Engineer: The target is bacterial large ribosomal subunit protein uL24: MRTMKIKTGDRVEVLAGKDRGKSGKVIQTFPPERRVVVEGLGRLTRHLRARGNQKGQLVTFWRPVDVSNVALLCPKCGKKTRVGAKTLDTGKRVRVCKKCHETI

The starting nanobody, numbered sequentially, is: EVQLVESGGGLVQAGGSLRLSCAASGRIDSSYSMGWFRQAPGKERTFVARIYLSDGETYYADSVKGRFTISRDNAKNTVYLQMNSLKPEDTAIYYCAAERGGRTSDEDAYWGQGTQVTVSS

All structures and binding effects here are predictions from computed models, not measurements.

How does a variant with S54F, D55T and T104D fare?

Analyst: It ranks far worse. In the starting design, CDR2's Ser54 hydrogen-bonds to the target's Arg11, and Asp55 forms salt bridges with Arg11 and Lys25. Thr104 in CDR3 only grazes the target's Glu13. The variant has no reliable pose, perhaps because Arg11 loses polar partners.

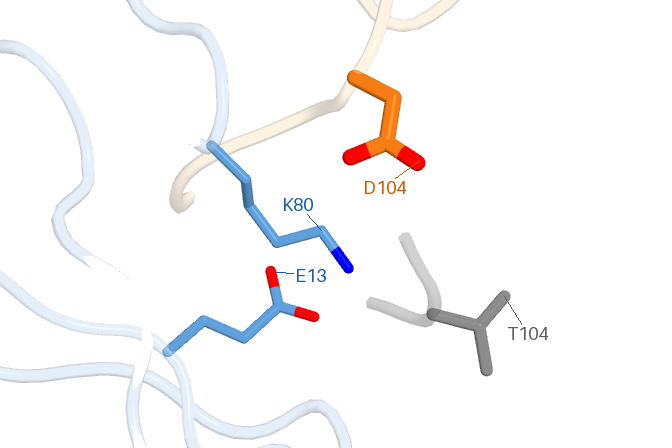
T104D on the baseline pose near Glu13 and Lys80, with the old side chain gray, the new one orange and target residues blue. Only one of the repeated predictions is pictured each time, with dashes for its possible hydrogen bonds; some don't hold up in repeat predictions, and the text doesn't count them.

Engineer: What about R50F, E57Y and R103K?

Analyst: The calculation strongly disfavors them. In CDR2, Arg50 hydrogen-bonds to the target backbone at Pro75 and Lys76, and Glu57 pairs with Arg11. CDR3's Arg103 hardly reaches Glu13. No dependable pose emerges, but phenylalanine cannot donate those bonds and tyrosine lacks the charge.

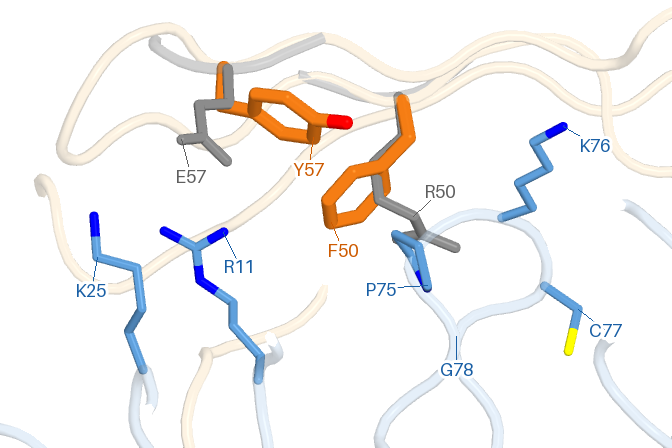
R50F and E57Y on the baseline pose near Arg11, Pro75 and Lys76.

Engineer: And Y52T, G102L and E107T?

Analyst: This variant is expected to be a much weaker binder. CDR2's Tyr52 rests against the target's Arg11 and Pro75, while CDR3's Gly102 bonds through its backbone to Ser23. Our Glu107 has no lasting contact. Losing the ring or crowding the glycine site could hurt, but the placement is too uncertain to tell.

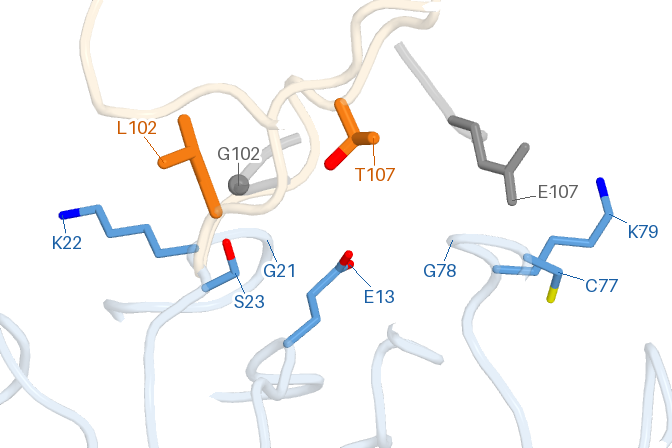
G102L and E107T on the baseline pose near Ser23 and Cys77.

Engineer: Suppose we combine Y52E, G101H and S105W.

Analyst: That comes out far behind in the prediction, with no convincing pose. Tyr52's packing ring is gone again. In CDR3, Gly101 only brushes the target's Ser23 and Ser105 makes no consistent contact, so the contacts say little about those replacements.

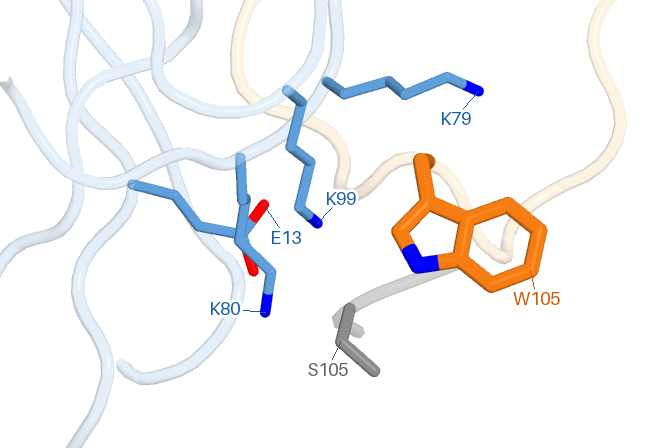
S105W on the baseline pose near Glu13, Lys79 and Lys80.

Engineer: What does R50K do alone?

Analyst: It ranks better and becomes the baseline. Lysine keeps the hydrogen bond to the target's Lys76 backbone but gives up Pro75, whose backbone our Tyr52 now bonds to. Framework Asp62 adds packing and a backbone bond at the target's Thr103. The slimmer side chain may let its neighbors settle in.

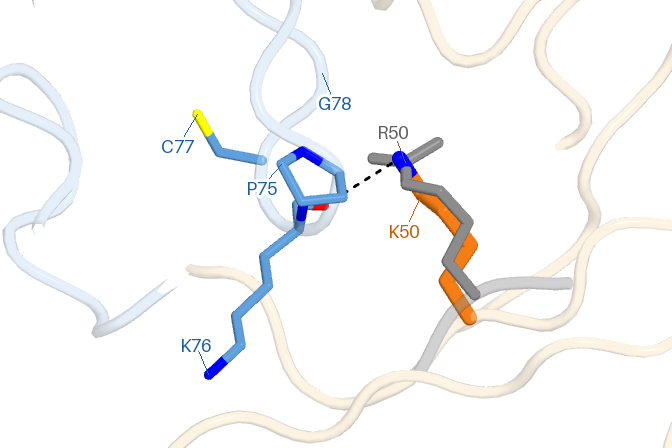
R50K beside Pro75, Lys76 and Cys77.

Engineer: From there, what about K50R, E99Y and R103W?

Analyst: The variant is predicted to bind more tightly, and all three replacements carry forward. The pose shifts. In CDR3, Glu99 merely grazed the target's Cys77, whereas Tyr99 hydrogen-bonds to the Lys76 backbone and packs against Cys77 and Gly78.

Our Arg103 had come to pair with Glu13, bond to the Gly21 backbone and lean on Leu73. Trp103 instead bonds to the Cys77 backbone, lies against Gly78 and Lys79, and makes a backbone-to-backbone bond with Lys80. The restored Arg50 bonds to the Cys74 and Pro75 backbone and rests on Lys76.

Elsewhere, our Phe47 gains packing on Cys77, Tyr59 on Lys76, and Gly102 a backbone bond with Gly78. Tyr52 leaves Arg11, and Asp55 loses its bridge to Lys25. Aromatics that both pack and donate hydrogen bonds seem to suit this exposed backbone, though no single replacement can take the credit.

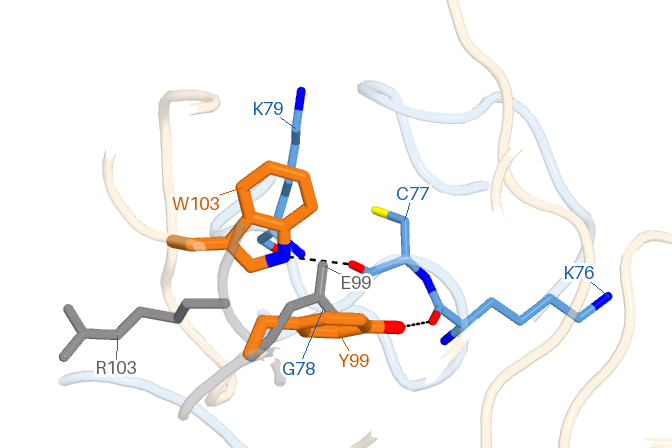
E99Y and R103W beside Lys76, Cys77, Gly78 and Lys79, with the old binder laid onto the new pose.

Engineer: How do R100H, G101P and G102D compare?

Analyst: They rank far worse, and the binder cannot be placed reliably. In CDR3, Arg100 and Gly101 only skim the target, but Gly102 holds the backbone bond to Gly78. Replacing both glycines may prevent the loop from adopting that shape.

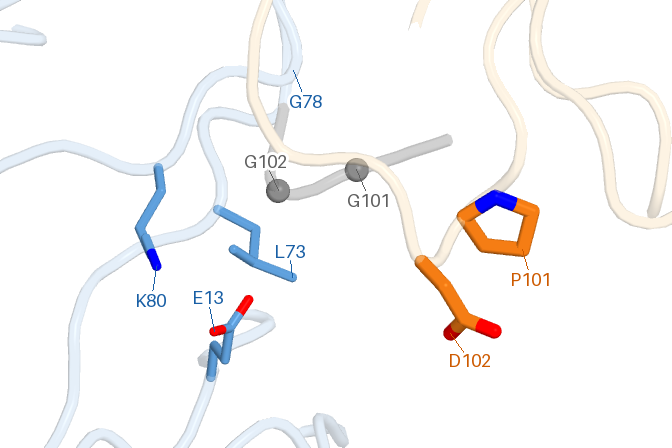
G101P and G102D on the baseline pose near Leu73 and Gly78.

Engineer: And Y99W, G101E and W103R?

Analyst: The calculation disfavors this set. Trp99 retains packing on the target's Gly78 but loses Lys76 and Cys77. Arg103 finds no stable partner, and our Gly102 loses its bond to Gly78. Glu101 gains packing on Leu73, apparently too little to compensate.

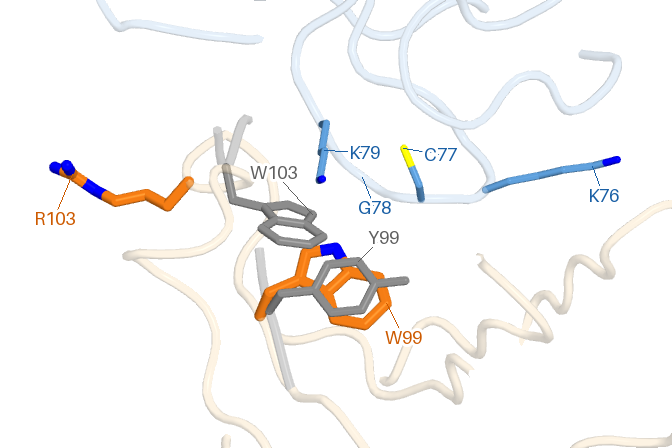
Y99W and W103R beside Lys76, Cys77, Gly78 and Lys79.

Engineer: What happens with just Y99F?

Analyst: It is predicted to bind much more weakly and has no trustworthy pose. Phenylalanine keeps the ring and removes only the hydroxyl, which suggests that Tyr99's bond to the target's Lys76 backbone matters greatly.

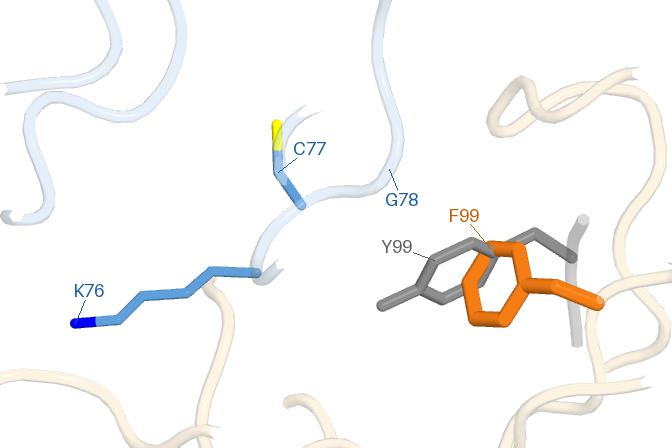
Y99F beside Lys76, Cys77 and Gly78.

Engineer: And G101R alone?

Analyst: It falls far behind in the prediction, without a credible pose. Gly101's faint contacts with the target's Leu73 and Gly78 don't explain that. The loop may prefer glycine's flexibility, or arginine may sit poorly against this basic target.

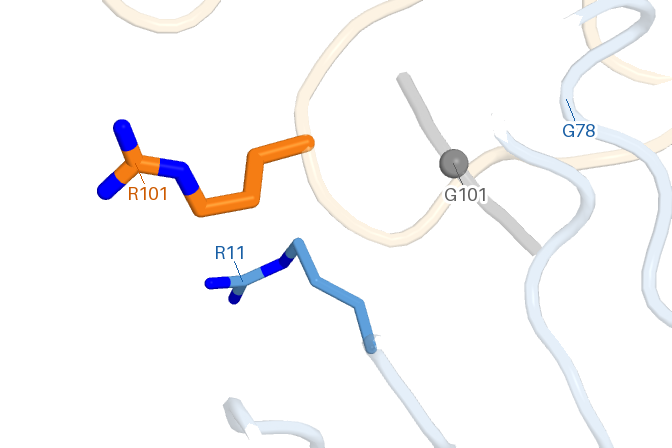
G101R on the baseline pose near Arg11 and Gly78.

Engineer: What about Y99R?

Analyst: It ranks much worse. Arginine scarcely reaches the target's Gly78 and makes none of tyrosine's other contacts. The pose shifts: our Arg50 trades its Cys74 bond for one to Lys76, Tyr52 swaps its Pro75 bond for packing on Arg11 and Pro75, and Gly102 loses Gly78. Tyr99 seems to hold the whole arrangement in place.

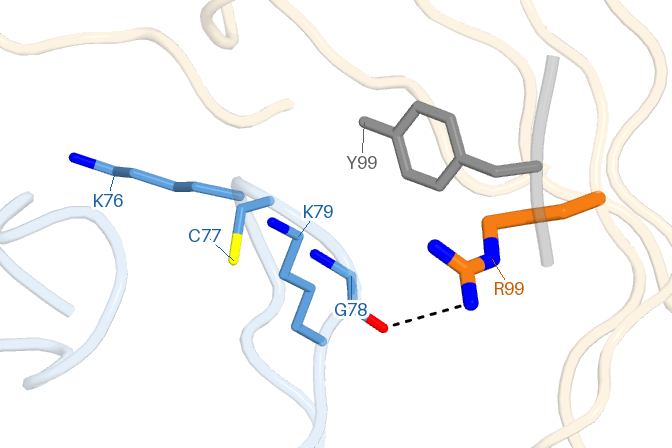
Y99R beside Lys76, Cys77 and Gly78.

Engineer: How about Y99E, G101Q and G102L?

Analyst: A far weaker binder is expected, and its pose is unresolved. The variant removes the tyrosine that grips the target's Lys76 to Gly78, along with both neighboring glycines, so the causes cannot be separated.

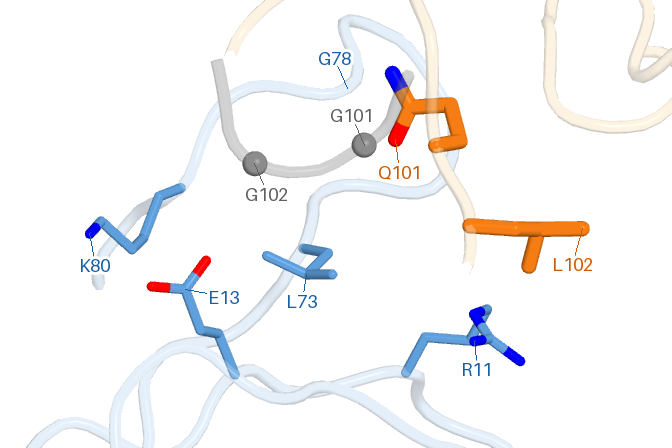
G101Q and G102L on the baseline pose near Leu73, Gly78 and Lys80.

Engineer: And Y59F, G101N and T104P?

Analyst: These are heavily disfavored by the calculation, with no firm pose. CDR2's Tyr59 packs against the target's Pro75 and Lys76, which phenylalanine could plausibly do too. Suspicion therefore falls more on CDR3, where Gly101 is lost and a rigid proline replaces Thr104, which rests on Lys80.

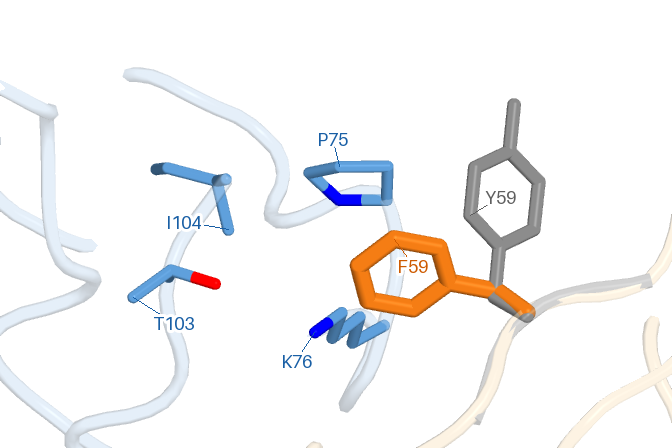
Y59F on the baseline pose near Pro75 and Lys76.

Engineer: Where do R50F, Y52V and W103H land?

Analyst: Far behind in the prediction, and the placement is uncertain. Phenylalanine and valine cannot make the side-chain bonds that Arg50 and Tyr52 offer the target's Cys74 and Pro75 backbone. Histidine also has less surface than Trp103 to cover Gly78 and Lys79.

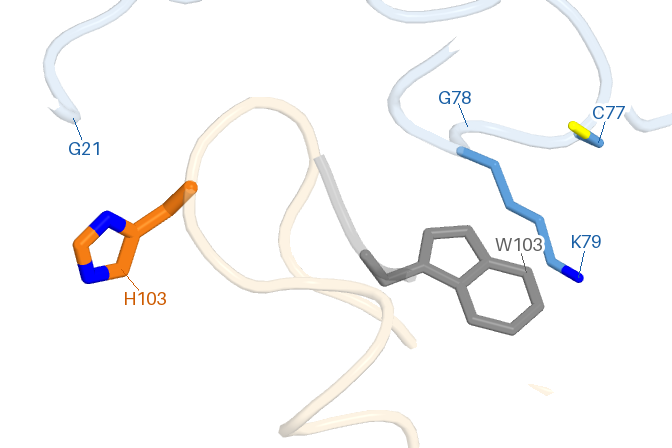
W103H on the baseline pose near Cys77, Gly78 and Lys79.

Engineer: What does R50E do?

Analyst: It is predicted to bind far more weakly, and no reliable pose forms. Arg50 donates hydrogen bonds to the target backbone at Cys74 and Pro75. Glutamate would face those carbonyl oxygens with a negative charge and nothing to donate, a likely mismatch.

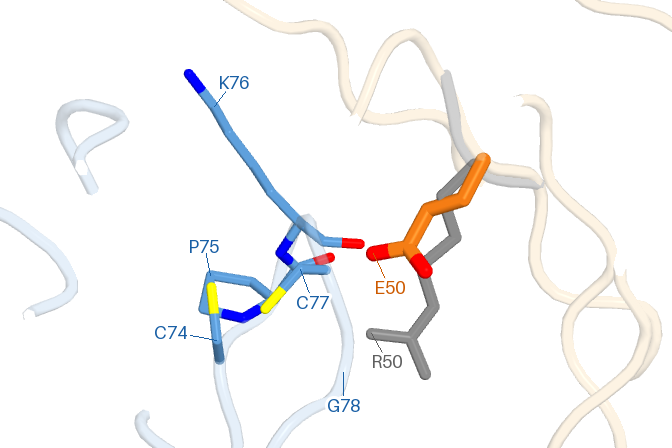
R50E on the baseline pose near Cys74, Pro75 and Lys76.

Engineer: And Y99P?

Analyst: It ranks far worse. Proline keeps no regular contact with the target, our Gly102 loses Gly78, and Arg50 exchanges its Cys74 backbone bond for one to Cys77. Proline presumably lacks the reach to fill tyrosine's place.

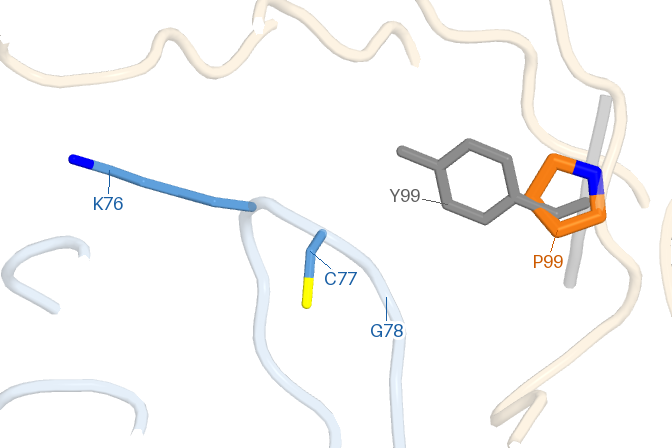
Y99P beside Lys76, Cys77 and Gly78.

Engineer: What about R50H, Y59S and Y99L?

Analyst: The calculation strongly disfavors them and yields no dependable pose. All three shorten side chains that meet the target between Cys74 and Gly78, probably sacrificing both packing and hydrogen bonds.

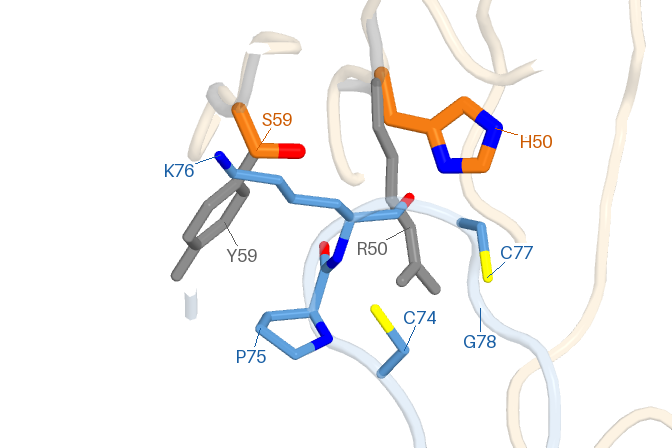
R50H and Y59S on the baseline pose near Cys74, Pro75 and Lys76.

Engineer: Which design is best overall?

Analyst: The variant from K50R, E99Y and R103W, which differs from the start only by E99Y and R103W. It ranks far better than the start, with moderate confidence in its predicted interface.

Its sequence is: EVQLVESGGGLVQAGGSLRLSCAASGRIDSSYSMGWFRQAPGKERTFVARIYLSDGETYYADSVKGRFTISRDNAKNTVYLQMNSLKPEDTAIYYCAAYRGGWTSDEDAYWGQGTQVTVSS

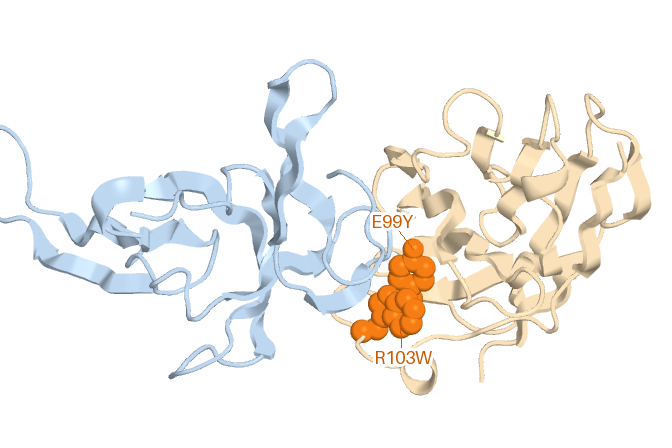
The final complex, with the target pale blue, the binder pale orange and side chains that differ from the start as orange spheres.

Engineer: What does this target want from a binder?

Analyst: The predictions favor gripping its Cys74 to Lys80 stretch with hydrogen bonds to the backbone and aromatic packing. On the binder, Tyr99 is the best-supported choice, apparently needing its hydroxyl as well as its ring. Position 50 suits a long, positive donor: arginine here, or lysine in the earlier pose. Trp103 covers Gly78 and Lys79, though it is never changed alone.

Our Phe37, Phe47, Tyr59 and Thr104 add packing, Tyr52 and Tyr60 add hydrogen bonds, and Asp62 pairs with the target's Lys76. The predictions favor keeping these, along with glycine at binder positions 101 and 102. They argue against an acid at 50, arginine at 101, and trading away Tyr99, even for phenylalanine.